The target is a cyclase from an Actinomycetes bacterium, possibly just one domain of it: MITLFIRHGVNDFDSFKKGYDDLKPIRDKLGVLKDAMYTEVGNENNITVTHTFATQELVDNFLTSSELQAAVNDLGVIADSFTAVITEQV

The starting binder is a 125-residue nanobody: EVQLLESGGGLVQPGGSLRLSCAASGRTGGIFYMGWFRQAPGKGREFVATILLFLGSTYYGDSVKGRFTISRDNSKNTAYLQMNSLRAEDTAVYYCAAKLYSSRDKYDPSGYDYWGQGTQVTVSS

The predicted pose of the binder on its target:
Amino acid sequence: MITLFIRHGVNDFDSFKKGYDDLKPIRDKLGVLKDAMYTEVGNENNITVTHTFATQELVDNFLTSSELQAAVNDLGVIADSFTAVITEQV
Amino acid sequence: EVQLLESGGGLVQPGGSLRLSCAASGRTGGIFYMGWFRQAPGKGREFVATILLFLGSTYYGDSVKGRFTISRDNSKNTAYLQMNSLRAEDTAVYYCAAKLYSSRDKYDPSGYDYWGQGTQVTVSS
């Protein structure tokens, strides 16, 4: 099991959350088994999302999906703050 | 494993233009940034430009901002560096680099996991 941790700022949390939730069918199609969203304590516009996948290949497909890339560009993500790490549970 | 193949270097007059290409092959889905660093004789590798492949955001070194443009074609796993208004100070070996998903700094050579062979750019009368 591999978990992708993504952290970034957003312009507006409520807009981001709604858009993120609307993208669940795309995440499911790309093999996301579990997802969770977190805000930084004291800063609701600093978002961490986690996506769990069965394999590294599914993570690679997720990150190269043109459909997902296009959709995420409309979510108000502050691109300079965007970081991502591919992890496994210890 | 990722392999990077650079092309497009050469000799050009001051004020001229060149376009560099960097084609990635292998396990390219793990690439977070693709970018260029350059190394002039007797100097370390200087950050030139990088692009966040997932979002398309671009970042430039101060010495090239306004003159160089980085872009990508994700369908070809290729990044491009358009270099305009070239100056003698731009003479260097230009290295394409790929940064995997990690917390390392996108402006620092130590943050990049894979490197191309380098292509010479010479700006001379």
């Amino acid at each position: 099991m591999i978990t992708l941790f993504i952290r970034h700022g957003v312009n507006d949390f409520d807009s981001f959350k709604k858009g993120y939730d609307d993208l669940k069918p795309i995440r499911d199609k790309l093999g996301v088994l579990k997802d969770a969203m977190y805000t930084e304590v004291g800063n609701e516009n600093n978002i961490t999302v986690t996506h769990t996948f069965a394999t590294q290949e599914l993570v690679d497909n997720f990150l190269t999906s043109s459909e997902l890339q296009a959709a995420v560009n409309d979510l108000g993500v502050i691109a300079d703050s965007f970081t991502a790490v591919i992890t496994e549970q210890v | 494993e990722v392999q990077l193949l650079e092309s497009g270097g050469g000799l050009v007059q001051p004020g001229g233009s060149l376009r560099l290409s960097c084609a990635a092959s292998g396990r390219t889905g793990g690439i977070f940034y693709m970018g260029w660093f350059r190394q002039a004789p007797g100097k370390g590798r200087e950050f030139v430009a990088t692009i966040l492949l997932f979002l398309g955001s671009t970042y430039y070194g101060d010495s090239v901002k306004g003159r160089f443009t980085i872009s990508r074609d994700n369908s070809k796993n290729t990044a491009y560096l358009q270099m305009n208004s070239l100056r003698a100070e731009d003479t260097a070996v230009y290295y394409c680099a790929a940064k995997l998903y990690s917390s390392r700094d996108k402006y620092d050579p130590s943050g990049y996991d894979y490197w191309g062979q380098g292509t010479q750019v010479t700006v001379s009368s």

Residues are numbered sequentially along each chain, with no antibody scheme. All structures and outcomes here are computational predictions, untested by experiment.

The site combines the target's helical L63, L68 and V72, its loop residue F82, and a strand running from T83 to I86, with acidic D60 and D80 nearby. The nanobody meets it with all three CDR loops, and CDR2's F54 lies across the hydrophobic middle. The starting design is the first running best.

## Variant 1: positions 32, 55 and 107

We begin with F to P at position 32, L to I at 55 and Y to F at 107. F32 rests on target F82 and T83, L55 on A79 and F82, and Y107 grazes D80. The variant is predicted to bind worse. It has no reliable pose, perhaps because two contacts with F82 change at once.

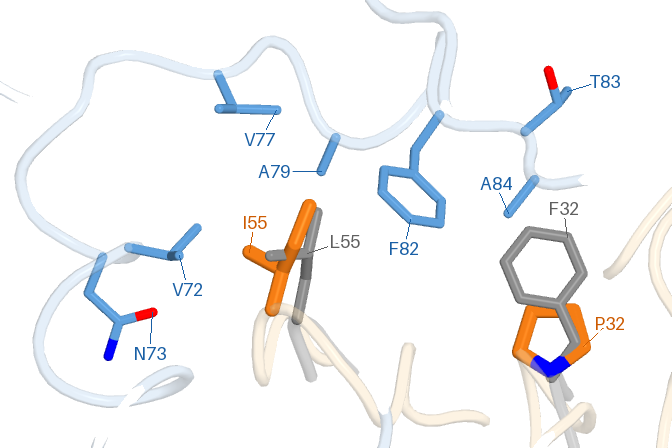
Binder L55I and F32P near target A79, F82 and T83, with old side chains gray, new ones orange and target residues blue. Here and below, any dashes link polar atoms that lie close in one sampled model; the discussion ignores those that don't recur across predictions.

## Variant 2: positions 27, 55, 101 and 107

The substitutions are R to G at position 27, L to F at 55, Y to N at 101 and Y to T at 107. R27 forms a salt bridge with target D60, Y101 packs against L63, A84 and I86, and L55 and Y107 sit as before. Predicted binding is about the same. F55 additionally reaches target V72 and V77, possibly offsetting the contacts lost at the other three positions.

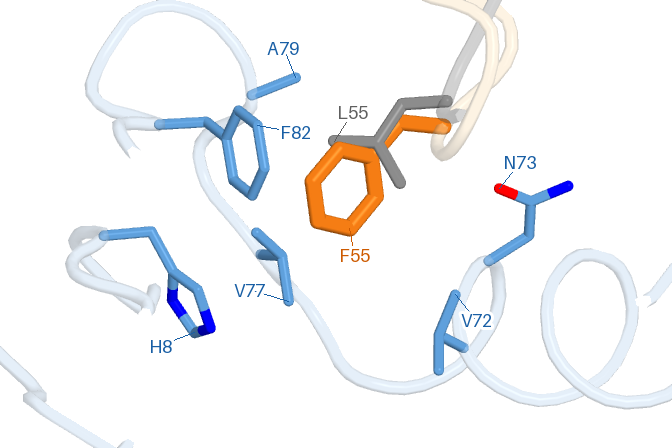
Binder L55F among target V72, V77, A79 and F82.

## Variant 3: positions 30 and 59

Here G goes to S at position 30, which skims target D60, and Y to R at 59, which leans on D80. Expected strength hardly moves. R59 adds a salt bridge to D80, which may be worth little when water competes for both charges.

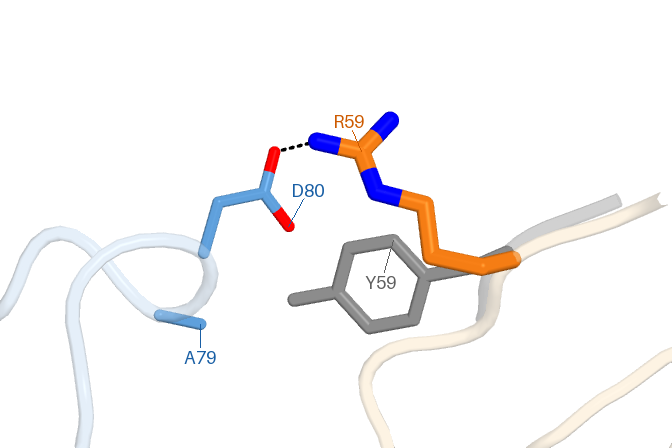
Binder Y59R beside target A79 and D80.

## Variant 4: position 28

T to H at position 28 replaces a CDR1 residue with no lasting target contact. The variant is predicted to bind about as well. H28 finds no partner either, and R27's salt bridge to target D60 disappears without evident cost.

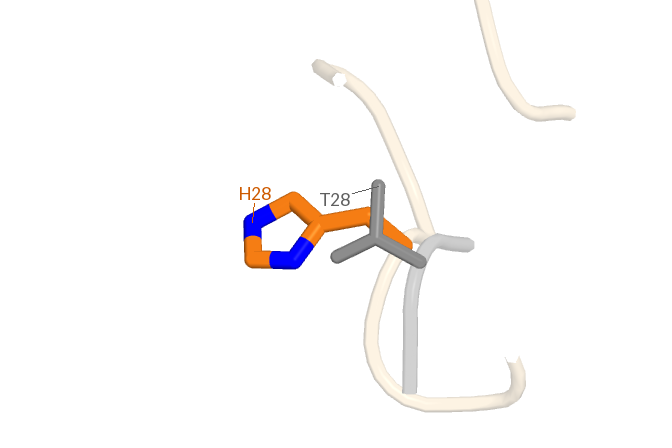
Binder T28H, with no target residue close enough to draw.

## Variant 5: positions 57 and 101

S to R at position 57, at the edge of target A79, accompanies Y to W at 101, against L63, A84 and I86. Predicted binding stays level. R57 packs on A79 and W101 on A84 and V85, while binder F32 takes over L63, suggesting that contacts are largely traded.

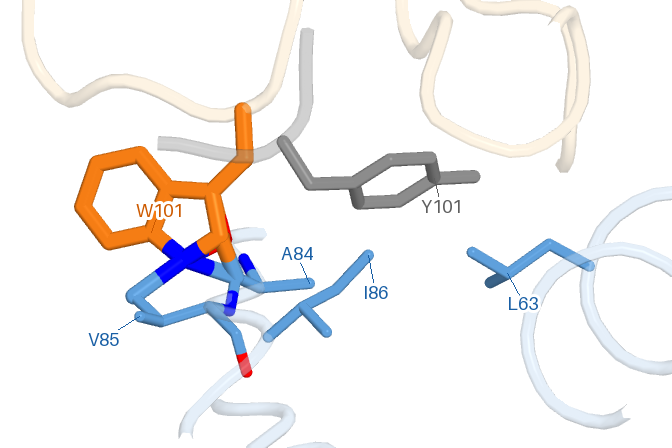
Binder Y101W near target L63, A84, V85 and I86.

## Variant 6: position 29

G to T at position 29 adds a side chain where CDR1 brushes target D60, L63 and T64. This is expected to be a weaker binder. T29 only skirts Q56 and D60, and its branching next to the backbone may suit the loop poorly.

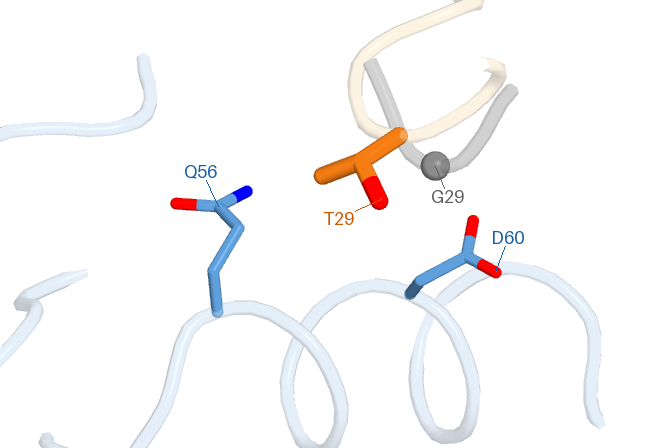
Binder G29T near target Q56 and D60, with the old binder overlaid on the new pose.

## Variant 7: positions 52, 55 and 59

Three substitutions fall in CDR2: L to G at position 52, L to I at 55 and Y to K at 59. Both leucines touch target F82, and the tyrosine touches D80. Binding is predicted to be worse. The pose becomes uncertain, plausibly because F82 loses hydrophobic cover.

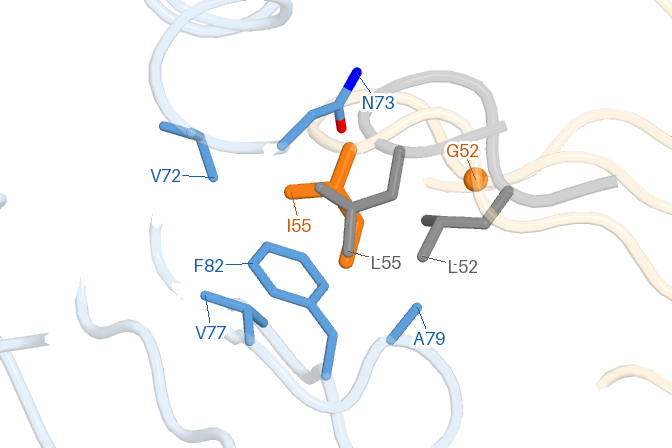
Binder L55I and L52G around target V72, A79 and F82.

## Variant 8: positions 27, 32 and 55

Next come R to A at position 27, F to W at 32 and L to A at 55. The arginine pairs with target D60, and the other two flank F82. The result is expected to be a far weaker binder. No dependable pose emerges, and the three effects cannot be separated.

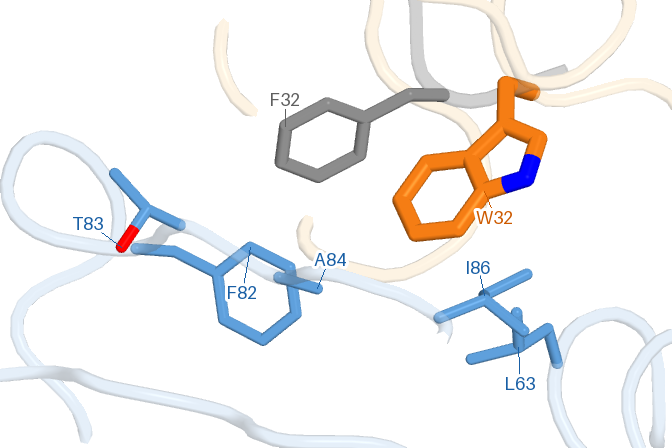
Binder F32W near target L63, F82, A84 and I86.

## Variant 9: position 101

Y to Q at position 101 removes the CDR3 ring lying on target L63, A84 and I86. The variant is predicted to bind better and becomes the running best. Q101 only grazes A84 and V85, but binder F32 gains L63 and L53's backbone hydrogen-bonds to target Q69, while R27's salt bridge goes. Glutamine may let the loops settle more favorably, although asparagine brought no gain alongside other substitutions.

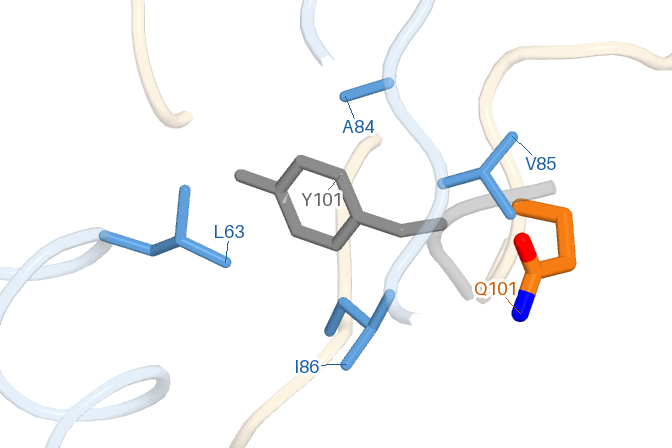
Binder Y101Q near target L63, A84, V85 and I86.

## Variant 10: position 55

L to A at position 55, now alone, trims the side chain covering target A79 and F82. Predicted binding is far worse. The model cannot place the nanobody with confidence, and a methyl group is probably too small for this patch.

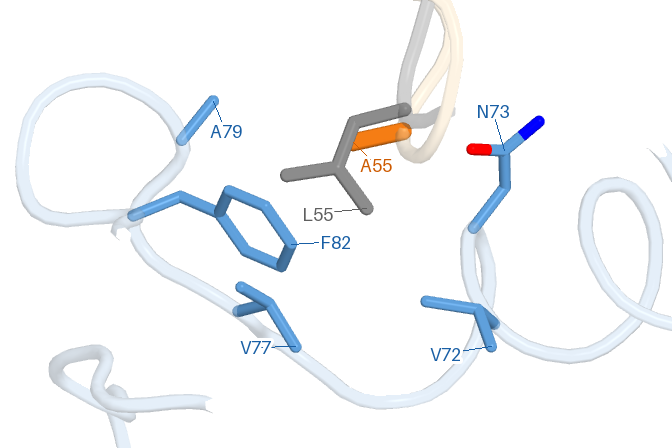
Binder L55A facing target V72, V77, A79 and F82.

## Variant 11: position 55

L to N at position 55 offers A79 and F82 a polar side chain of similar size. This too is expected to be a far weaker binder, with no settled pose. The patch seems to need hydrophobicity as well as bulk, consistent with phenylalanine being tolerated.

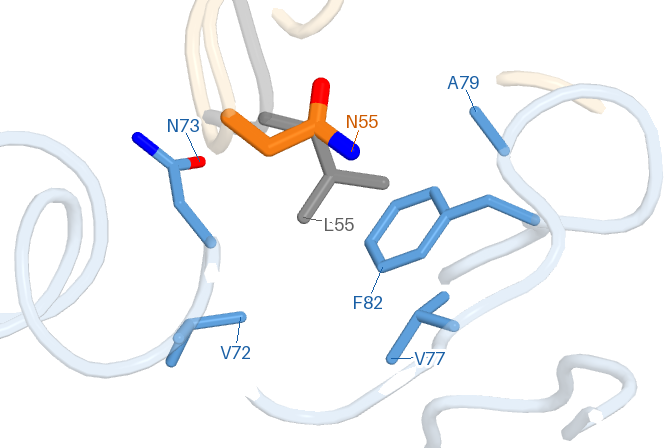
Binder L55N facing target V72, V77, A79 and F82.

## Variant 12: positions 28 and 102

T to H at position 28, still clear of the target, joins S to A at 102, which lightly touches target T83 and A84. The pair is predicted to bind better and is carried forward. A102 packs against F82, T83 and A84 and hydrogen-bonds to A84, backbone to backbone. H28 merely brushes Q56 and was neutral earlier, making alanine the likelier contributor.

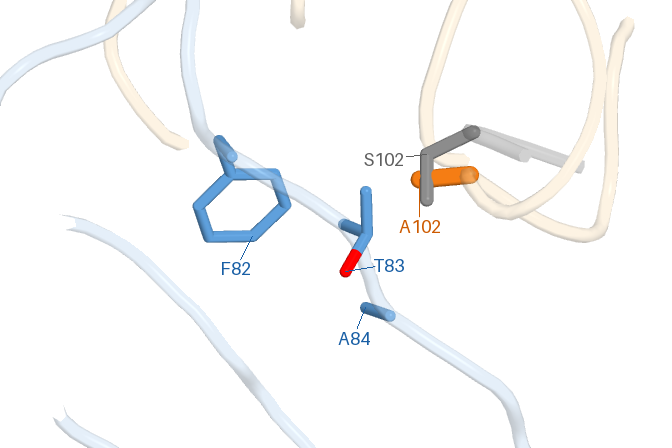
Binder S102A against target F82, T83 and A84.

## Variant 13: positions 30, 104 and 106

This variant has G to V at position 30, R to L at 104 and K to R at 106. G30's backbone hydrogen-bonds to target D60, and the other two currently lack stable contacts. It is expected to be a stronger binder and becomes the running best. V30 packs on target D60 and L63, L104 covers S81 and T83, and R106 hydrogen-bonds to D80's backbone. Together these apparently outweigh contacts lost by binder F54 and Q101.

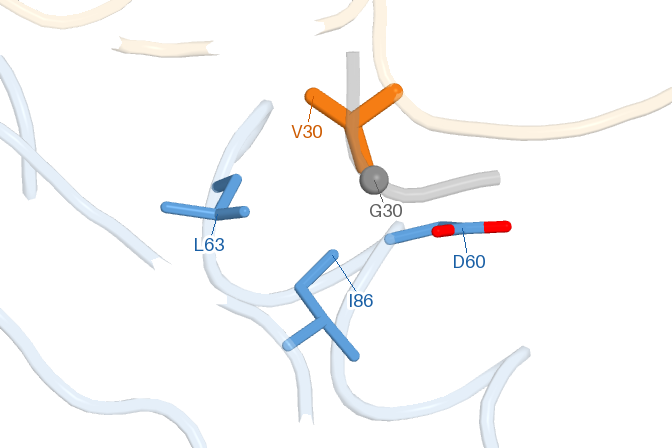
Binder G30V near target D60, L63 and I86.

## Variant 14: positions 29, 30, 99 and 100

The substitutions are G to M at position 29, V to G at 30, K to L at 99 and L to R at 100. G29 grazes target D60, V30 rests on D60 and L63, and the other two have no persistent contact. The variant is predicted to bind better, and all four are kept. The backbones of M29 and G30 both hydrogen-bond to D60, H28 packs on target Q56, and F54 regains V72. CDR1 may be better seated, though L99 and R100 could help indirectly.

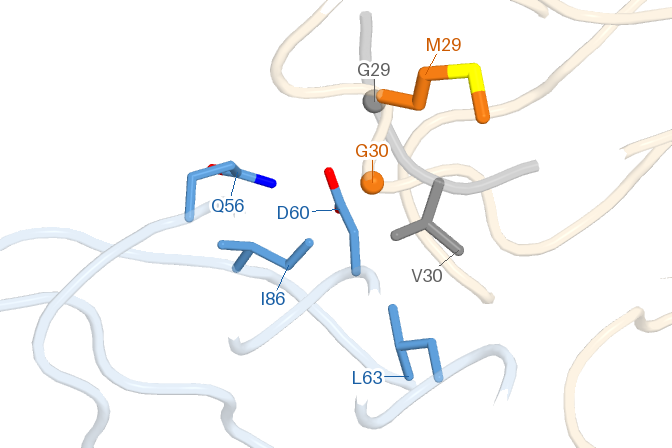
Binder V30G and G29M near target Q56, D60 and L63.

## Variant 15: positions 28, 52, 101 and 106

H to T at position 28 and L to N at 52 alter contacts with target Q56 and F82. Q to Y at 101, just touching A84 and V85, and R to K at 106, bonded to D80's backbone, complete the set. Binding is predicted to be far worse. Y101 packs on V85 and K106 adds a salt bridge to D80, but T28 loses Q56, N52 scarcely reaches F82, and both backbone bonds to D60 vanish. These losses probably dominate.

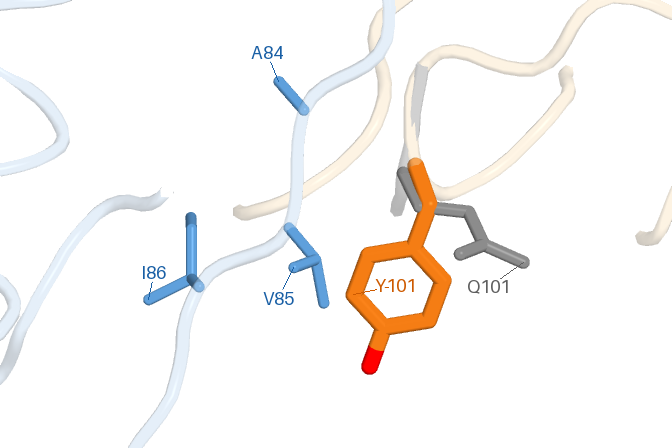
Binder Q101Y beside target A84, V85 and I86.

## Variant 16: positions 29, 31, 104 and 108

Here we have M to L at position 29, I to V at 31, L to R at 104 and D to E at 108. M29 bonds to target D60, L104 covers S81 and T83, and the others make no sustained contact. A weaker binder is expected. L29 keeps its bond, whereas R104 only skims D80 and S81, and R106 swaps its hydrogen bond to D80's backbone for a salt bridge. Lost packing at 104 is a plausible cause.

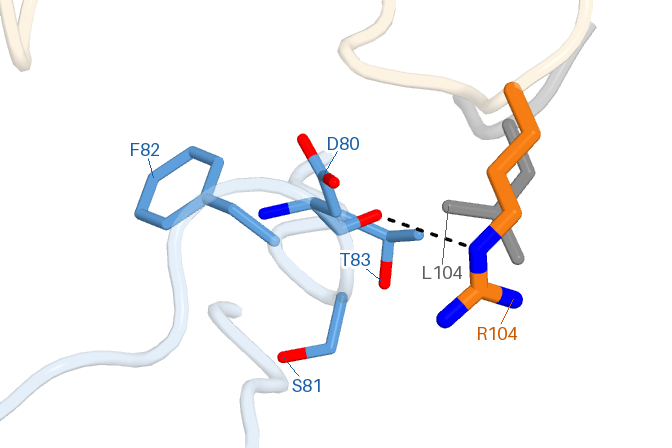
Binder L104R near target D80, S81 and T83.

## Variant 17: position 59

Y to E at position 59 replaces a side chain that now hydrogen-bonds to target D80. The variant is predicted to bind far worse. E59 hardly touches D80, and the two negative charges probably repel, fitting the earlier tolerance of arginine.

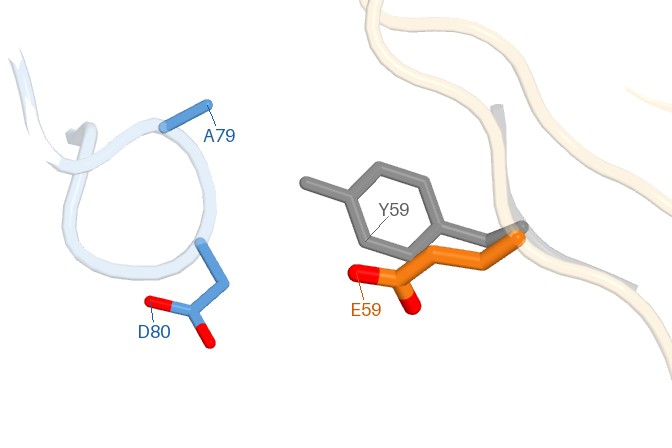
Binder Y59E beside target A79 and D80.

## Variant 18: position 102

A to S at position 102 adds a hydroxyl where the binder meets target F82, T83 and A84. This is expected to be a far weaker binder. The backbone bond to A84 survives, but only T83 remains as a packing partner. Burying a hydroxyl here is probably costly.

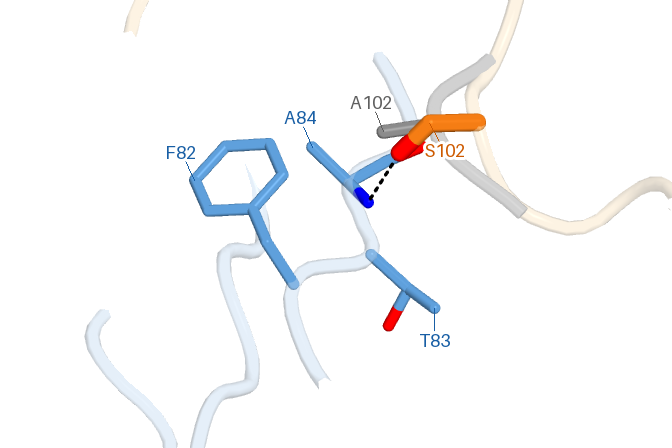
Binder A102S against target F82, T83 and A84.

## What this target wants

The overall best is variant 14, predicted to bind far better than the start and with a confidently modelled interface: EVQLLESGGGLVQPGGSLRLSCAASGRHMGIFYMGWFRQAPGKGREFVATILLFLGSTYYGDSVKGRFTISRDNSKNTAYLQMNSLRAEDTAVYYCAALRQASLDRYDPSGYDYWGQGTQVTVSS

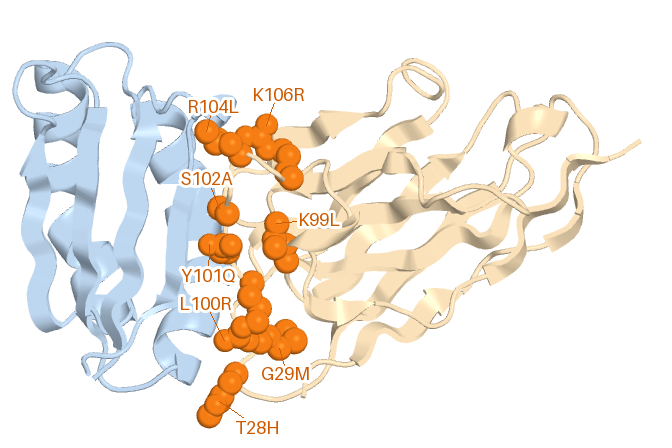
The final complex, with the target pale blue, the binder pale orange and side chains that differ from the start as orange spheres.

The predictions favor hydrophobic cover around target F82, supplied by binder F32, L52, F54, L55 and A102. The clearest evidence supports a sizable nonpolar side chain at 55 and alanine over serine at 102. F54 makes broad contact but was never varied. Glutamine beats tyrosine at 101, and leucine at 104 appears useful, though it was never tested alone.

Around this core, the models favor hydrogen bonds: binder backbone at 29 and 30 to target D60, Y59 and R106 to D80, and L53's backbone and framework R72 and N74 to Q69. Added salt bridges show no clear benefit. The substitutions to avoid, by these predictions, are alanine or asparagine at 55, serine at 102, threonine at 29 and an acid at 59, facing target D80.